# A nanobody against a DUF2188 domain

A phenylalanine sits in a loop of the target, a DUF2188 domain-containing protein from Gammaproteobacteria, and several nanobody side chains gather around its ring. The structures described here are computed, and every gain or loss in binding is a prediction, not a measurement.

Target sequence: MRFICEIGSDEHLVEADTFEAAAEAAARAHADVRGEAGGSYTVKVSEANEADFPLVSGEDYQVRLGD

Starting nanobody: EVQLVESGGGLVQAGGSLRLFCAASGFTSRDYSMAWLRQAPGKRREWVADISSGGDADYADSVKDRFTISRDNAKNTVSLQMNSLKPEDTAIYFCARRQRIPPPGYPGVWRLSIYWGQGTQVTVSS

Structure prediction before any mutation:
């Protein structure tokens, strides 16, 4: 499945099996781009349409990345 | 150079209608999915509607059955017909094109960017 994952103003398209897996993948990518070793991230996850926009209102997931 | 210019905004009473236009230049808009987004004061920018390159339209639940997105390929424009307007529709409306930023960051993860214009203000009074 394809998901749109939003963290603040940062957005990712993620291929994953579940909403939770998509949130984790997006949080790792977001943290890496920002040079962050870890932390807590709120990720809004929505299914993507063919235009890479969300199909429905997303749900928030809390993701903790270790350090 | 990719440019998107929105127009058609204004002040309208609740229950009224407006039609927004988006003039695209620097690319052929038919080849892309195009969207309208909006941002109300103190709120995050939200998706309103999009139209695929194949002409299929999709809408946020809050505007479904009131708004219609359409495209005029001869004029390289996208428009948004807004009917039955409500005060909560008050926002700056942006025309947008979605783009994946290459190269991908991780397997199965792409960063997304969006081209959008300066926006056009829509104000709906009660």
């Amino acid at each position: 499945m394809r998901f749109i994952c939003e963290i603040g103003s940062d957005e990712h398209l993620v291929e994953a099996d579940t909403f939770e897996a998509a949130a984790e993948a997006a949080a790792r990518a977001h943290a890496d781009v920002r040079g962050e070793a870890g932390g807590s991230y709120t990720v809004k996850v929505s299914e993507a349409n063919e235009a890479d926009f969300p199909l429905v209102s997303g749900e928030d997931y809390q993701v903790r990345l270790g350090d | 150079e990719v440019q998107l210019v929105e127009s058609g905004g204004g002040l309208v009473q609740a229950g009224g209608s407006l039609r927004l236009f988006c003039a695209a230049s620097g690319f052929t808009s038919r080849d892309y999915s195009m969207a309208w987004l909006r941002q109300a004061p103190g709120k995050r920018r939200e998706w309103v509607a999009d139209i695929s390159s194949g002409g299929d339209a999709d809408y946020a639940d809050s505007v479904k059955d009131r708004f219609t997105i359409s495209r005029d390929n001869a004029k390289n424009t996208v428009s948004l017909q807004m009917n039955s307007l409500k005060p909560e529709d008050t926002a700056i409306y942006f025309c947008a094109r979605r783009q994946r930023i290459p190269p991908p960051g991780y397997p199965g993860v792409w960063r997304l960017s969006i081209y959008w214009g300066q926006g056009t203000q829509v104000t709906v009074s009660s």

Numbering runs sequentially along each chain, without an antibody scheme. The phenylalanine is target F53, initially surrounded by binder A35, L37, W47, R98 and I114. Binder G108, W110 and L112, all in CDR3, form backbone hydrogen bonds with the target strand running from E11 to E15. The best design so far is called the current lead, and each variant is built from it and compared with it.

## 1. R100K/Y106N/L112Q

R100K/Y106N/L112Q is predicted to bind worse. In the current lead, R100 forms a salt bridge with target D52, Y106 lies against the target helix, and L112 covers target E11, H12 and L13. The variant cannot be placed reliably, so its contacts are unknown. Lost aromatic and nonpolar surface is one plausible cause.

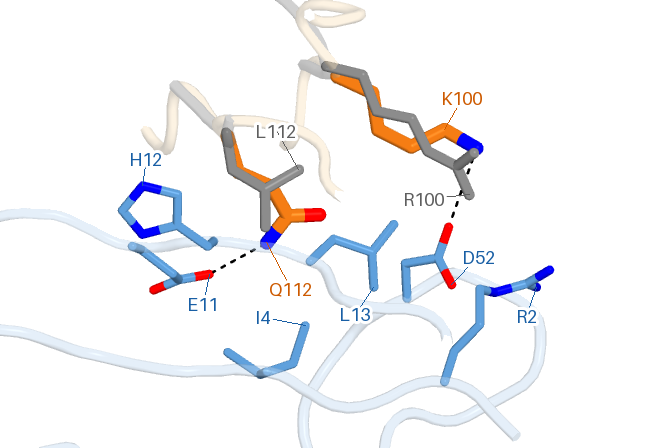
L112Q and R100K near target R2, E11, H12, L13 and D52, with old side chains gray, new ones orange and target residues blue. Dashes in these pictures mark polar contacts in a single prediction; the text counts only contacts that most of the models share.

## 2. S33V/I114W

S33V/I114W ranks about the same and is not kept. Valine in CDR1 meets target A51 as serine did, tryptophan replaces isoleucine against target F53, and binder L112 gains contact with target D52. The added bulk seems tolerated but brings no net benefit.

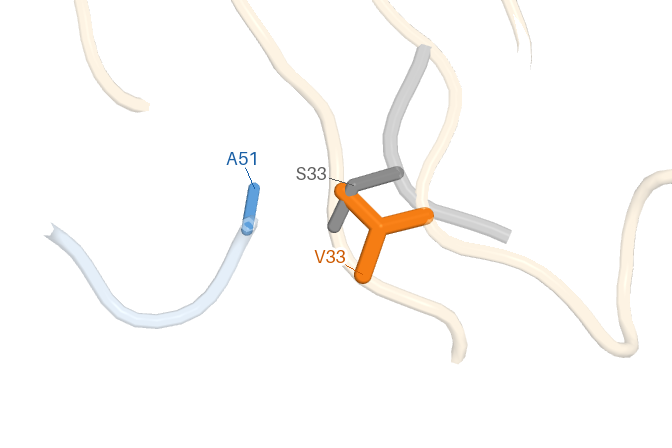
S33V beside target A51.

## 3. R98P/R111H

R98P/R111H is predicted to bind far more weakly. Both CDR3 arginines make salt bridges in the current lead, R98 with target E11 and R111 with target D10. No dependable model of the variant emerges. Removing positive charge from this acidic interface probably hurts, and proline may also distort the base of the loop.

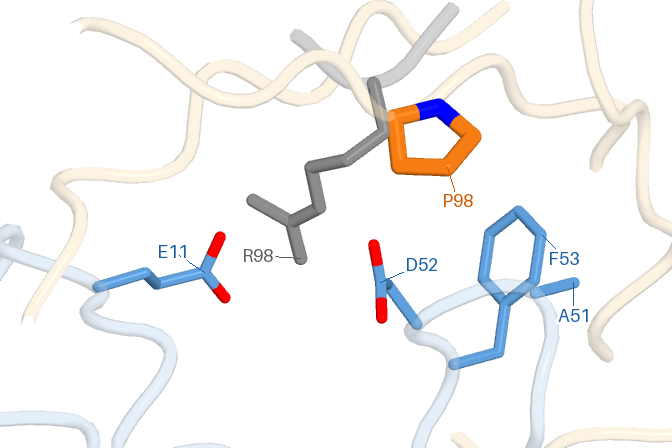
R98P among target E11, A51, D52 and F53.

## 4. R100T

R100T ranks worse. The arginine rests on target L13 and pairs with D52, although it also approaches the positive target R2. Threonine's placement is uncertain, but it is short and neutral. The result suggests that arginine's reach and salt bridge outweigh any repulsion.

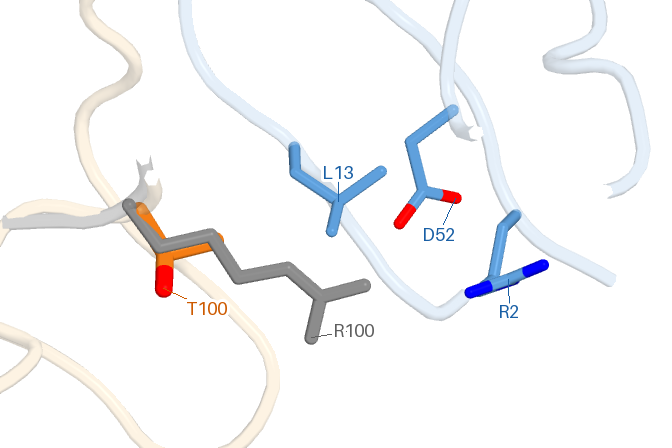
R100T with target R2, L13 and D52.

## 5. A35M/R100W/W110E

A35M/R100W/W110E is predicted to impair binding severely. Beforehand, A35 touches target F53, R100 pairs with target D52, and W110 lies across target L13 and E15. Methionine could crowd the ring, tryptophan cannot keep the salt bridge, and glutamate could repel E15. The new complex is too uncertain to distinguish these possibilities.

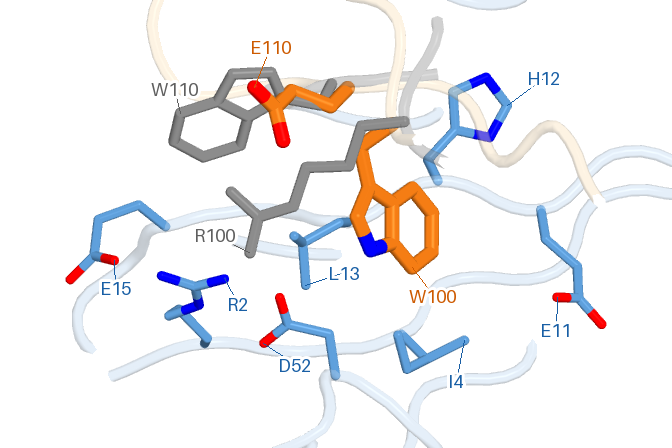
R100W and W110E near target R2, L13, E15 and D52.

## 6. R98H

R98H ranks far worse. Besides pairing with target E11, the arginine donates a hydrogen bond to the D52 backbone and leans on D52 and F53, linking the target's strand and loop. Histidine is shorter and mostly uncharged, so it probably cannot span that gap, though the variant yields no trustworthy structure.

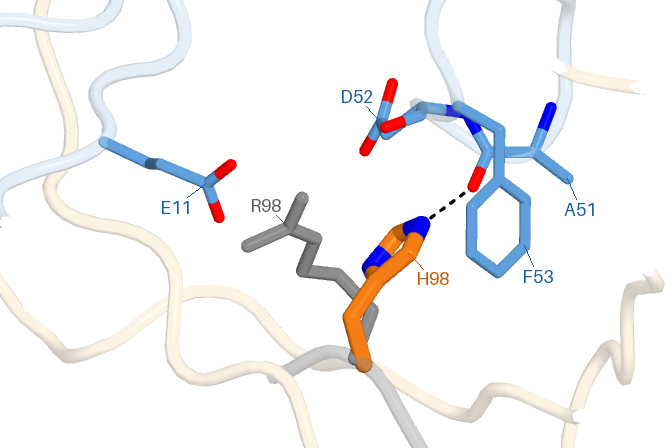
R98H with target E11, A51, D52 and F53.

## 7. S33K/Y106E

With S33K/Y106E, predicted binding is much weaker. Binder Y106 originally covers R28, A29 and D32 on the target helix and hydrogen-bonds to D32. Glutamate would bring a like charge toward that aspartate, while lysine may fit poorly where S33 meets target A51. Neither idea can be checked, because the binding geometry is unresolved.

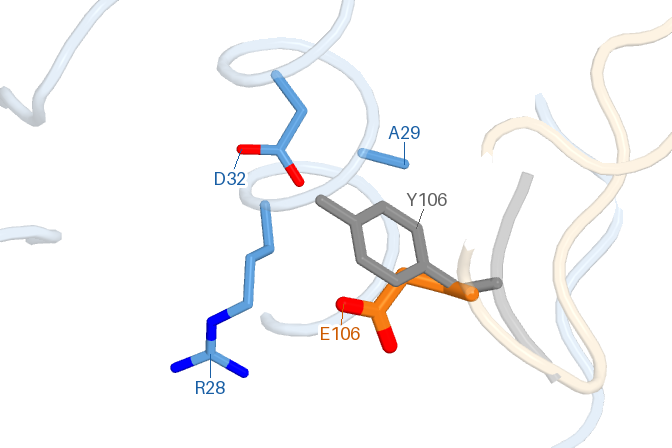
Y106E beside target R28, A29 and D32.

## 8. R98E/Y106T/W110Q

R98E/Y106T/W110Q is predicted to bind far worse. It reverses the charge facing target E11 and removes the rings that rest on the target helix and on target L13 and E15. No convincing arrangement remains. Variant 6 suggests that losing R98 could suffice, but all three edits may contribute.

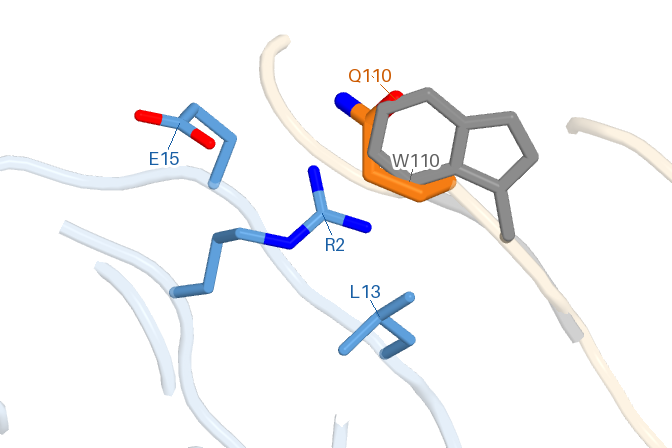
W110Q near target R2, L13 and E15.

## 9. I114T

I114T is predicted to bind better and becomes the current lead. Isoleucine at this CDR3 position contacts target F53, whereas threonine only grazes target E11. Giving up a nonpolar contact does not explain a gain. A smaller, polar side chain may simply suit the loop or the charged surroundings better.

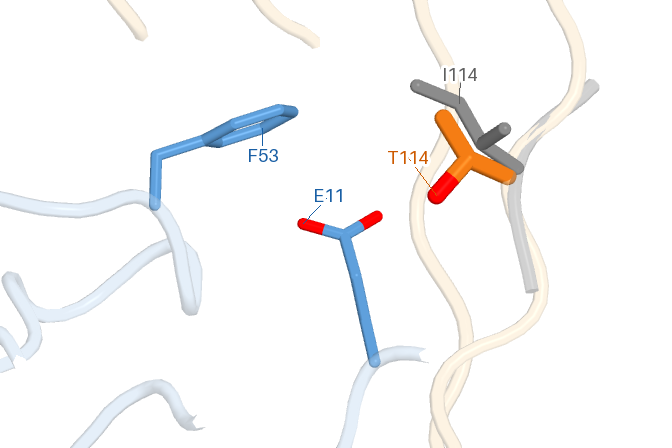
I114T with target E11 and F53.

## 10. L112D

L112D ranks far worse. Leucine's backbone pairs with that of target E11, while its side chain lies along E11, H12 and L13. The aspartate variant has no well-defined position on the target. It probably pays both for losing nonpolar contact and for putting a carboxylate beside a glutamate.

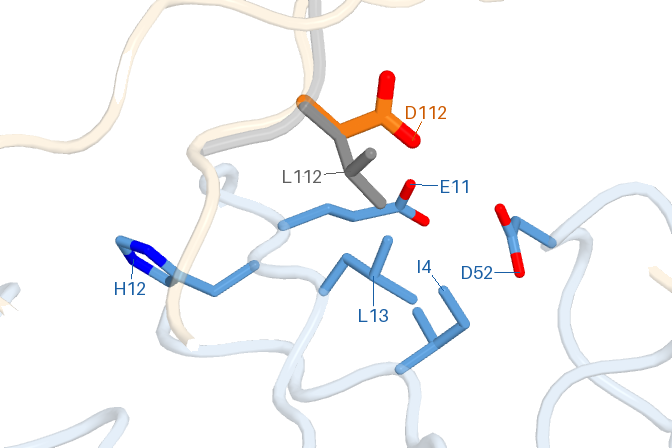
L112D among target I4, E11, H12, L13 and D52.

## 11. S33G/R111Y/T114I

S33G/R111Y/T114I is predicted to bind more weakly. Glycine keeps little of serine's contact with target A51. Tyrosine settles against target H12 and V33, where R111 in the current lead only skims D10 through H12, and isoleucine returns to target F53. Despite these added contacts, undoing variant 9 plausibly accounts for some of the decline.

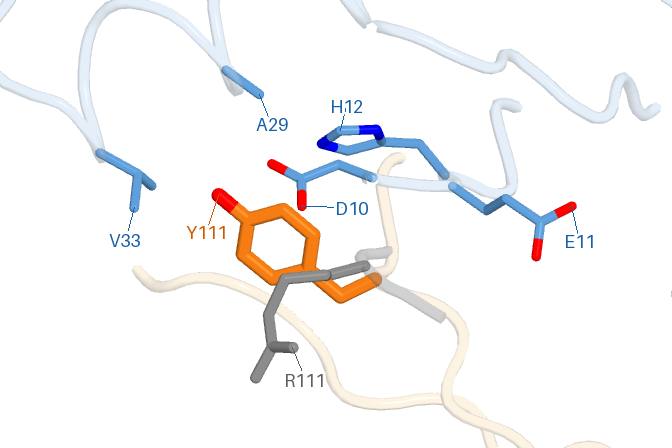
R111Y near target D10, E11, H12, A29 and V33.

## 12. D50L/P103I/T114D

D50L/P103I/T114D is predicted to improve binding, and all three edits carry forward. In CDR2, leucine trades a hydrogen bond to target N49 for close contact along N49, E50 and A51. I103 brushes target H12, A29 and V33, where proline had no lasting contact. D114 sits near the like-charged target E11. Added nonpolar contact may outweigh that repulsion, but no single edit can be credited.

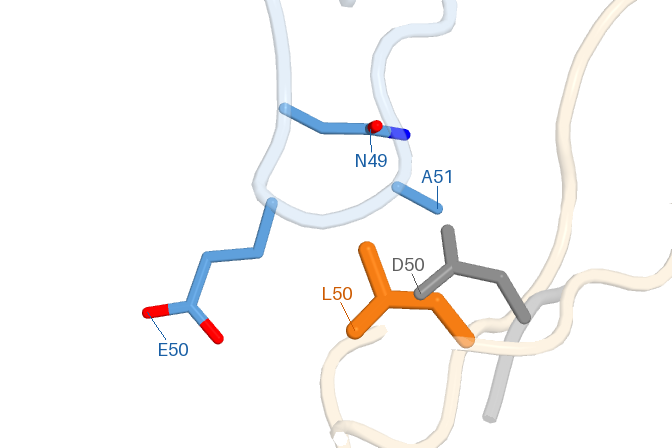
D50L beside target N49, E50 and A51.

## 13. R98Y/I103H

R98Y/I103H ranks far worse. Tyrosine hardly reaches target A51 and D52, losing arginine's salt bridge and backbone hydrogen bond. H103 engages more than isoleucine did, hydrogen-bonding to target H12 and touching A29 and V33. Contacts around the target loop also rearrange, with binder L37 leaving target F53. Given variant 6, the missing arginine is the likelier cause.

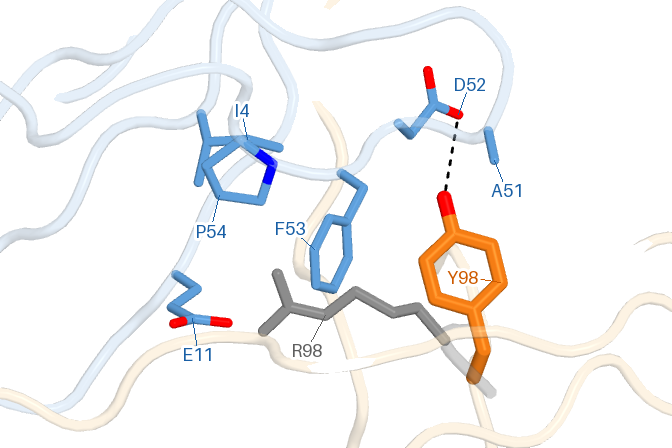
R98Y among target E11, A51, D52, F53 and P54.

## 14. I103M/W110L

I103M/W110L is predicted to bind much more weakly. Methionine makes fuller contact than isoleucine with target H12, A29 and V33. L110 keeps the backbone pairing and side-chain contact with target L13 but no longer reaches E15. Tryptophan's broad ring may therefore matter beyond the strand pairing, although a cost from methionine cannot be excluded.

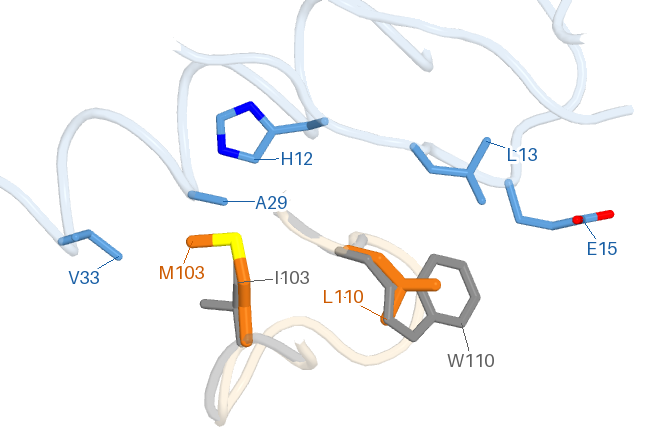
W110L and I103M with target H12, L13, E15, A29 and V33.

## 15. L50D/R98K

L50D/R98K ranks worse. Aspartate regains the hydrogen bond to target N49 and gives up leucine's contact with target E50. Lysine preserves the salt bridge to target E11 and contact with D52 and F53, but loses the hydrogen bond to the D52 backbone. Charge alone may not replace arginine's branched hydrogen-bonding group, though the edits are not separated here.

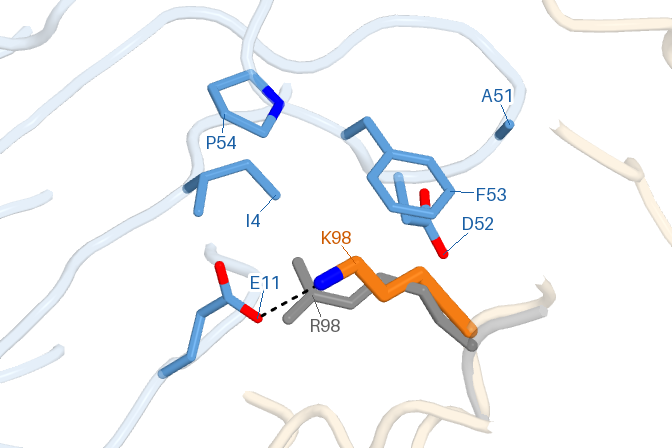
R98K among target E11, A51, D52, F53 and P54.

## 16. L50D/S113V

L50D/S113V is predicted to bind more tightly and takes over as the current lead. The nanobody shifts, so D50 meets target F53 instead of the N49 to A51 stretch that leucine covered. In the framework, R44 gains a salt bridge to target D60, and W47 reaches target E11 and P54. Binder S33 leaves target A51, while A35 and L37 leave target F53.

Position 113 has no steady target contact before or after. Valine may act indirectly through the shape of CDR3, but it is not tested alone.

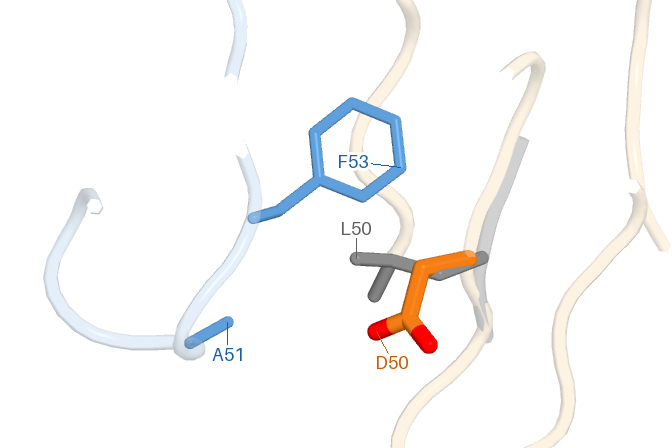
L50D near target A51 and F53, with the old binder laid onto the new pose.

## 17. S53R/Q99E/V109T

S53R/Q99E/V109T is predicted to impair binding. Binder positions 53 and 99 make no stable target contact in either design. V109 nestles against target H12, V14 and A25, while threonine retains only H12, perhaps because its hydroxyl suits that largely nonpolar patch poorly. The nanobody also moves, restoring the earlier S33 and A35 contacts and losing those just gained by R44 and W47.

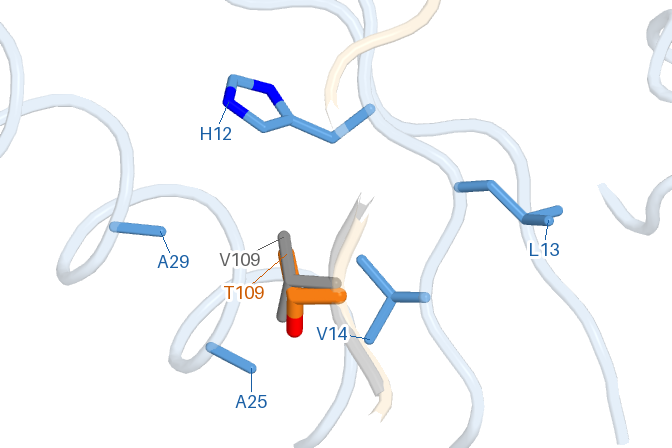
V109T with target H12, L13, V14, A25 and A29.

## 18. Q99E

Q99E alone ranks worse. Neither side chain holds a contact with the target, yet the pose shifts, with binder R44 losing target D60 and W47 losing target E11 and P54. Extra negative charge may disturb CDR3 or disfavor approach to the acidic target. This edit could also explain variant 17, leaving the cost of V109T uncertain.

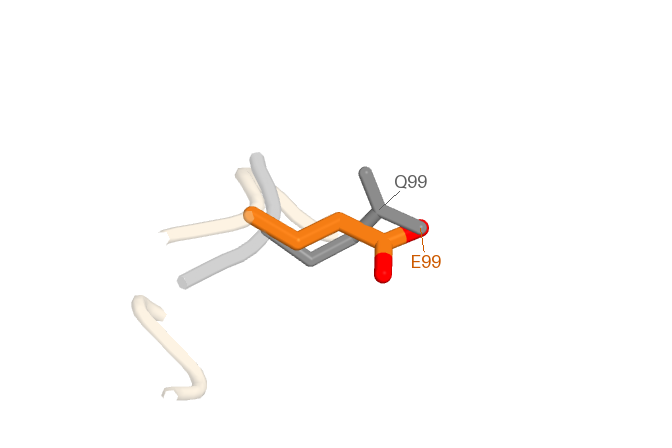
Q99E, with no target residue close enough to be drawn.

## 19. D50T/R98L/Y106F

D50T/R98L/Y106F is predicted to bind far worse. Threonine keeps aspartate's contact with target F53. In the current lead, R98 rests on target D52 and hydrogen-bonds to its backbone, whereas leucine finds no steady partner. F106 stays on the helix but lacks the hydroxyl that bonds to target D32, and binder D61 loses its backbone pairing with target L55. The lost hydrogen bonds probably matter, with earlier variants pointing most clearly to R98.

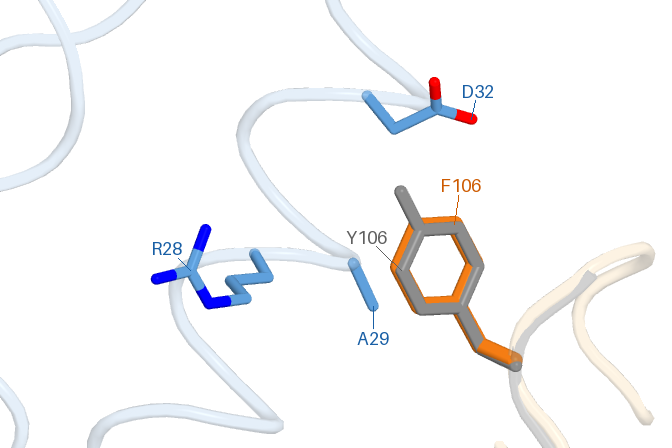
Y106F beside target R28, A29 and D32.

## The final design

Variant 16 is the overall best and ranks far better than the start. Its net edits are P103I/S113V/I114D, since position 50 has returned to aspartate.

Final nanobody: EVQLVESGGGLVQAGGSLRLFCAASGFTSRDYSMAWLRQAPGKRREWVADISSGGDADYADSVKDRFTISRDNAKNTVSLQMNSLKPEDTAIYFCARRQRIPIPGYPGVWRLVDYWGQGTQVTVSS

Its interface is confidently predicted, yet none of the three changed side chains is a principal contact, which suggests that their benefit is indirect.

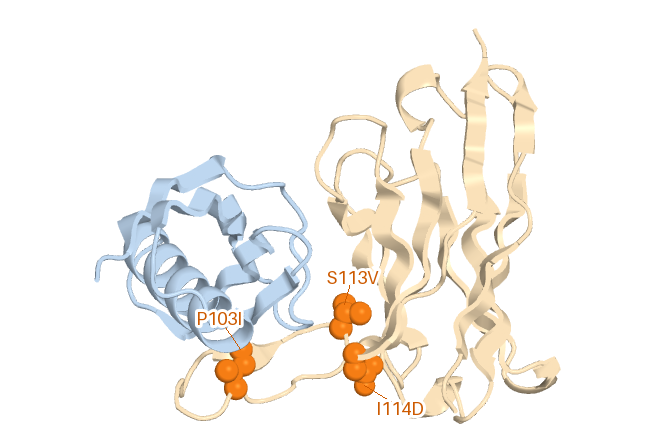
The whole final complex, with the target pale blue, the binder pale orange and side chains that differ from the start as orange spheres.

## What this target wants from a binder

The predictions favor a CDR3 that pairs with the target's E11 to E15 strand through the backbones of G108, W110 and L112, and covers it with nonpolar side chains. Leucine at 112 is strongly preferred over aspartate. Tryptophan at 110 and tyrosine at 106, which meets the target helix and bonds to D32, are supported only by combined edits, and the case for valine at 109 is weaker still.

They also favor arginines at binder positions 98 and 100, both engaging target D52. Every variant that replaces either ranks worse, even those using lysine. In the final model, binder W47, D50 and D58 surround target F53, while framework R44 and R45 form salt bridges with target D60 and E11, respectively. The better-ranked designs have a small polar residue at 114.

The predictions argue against acidic residues at binder positions 99 and 112, and probably at 106 and 110. They also give no sign that extra contact at 103 or 111 makes up for losses elsewhere in the interface.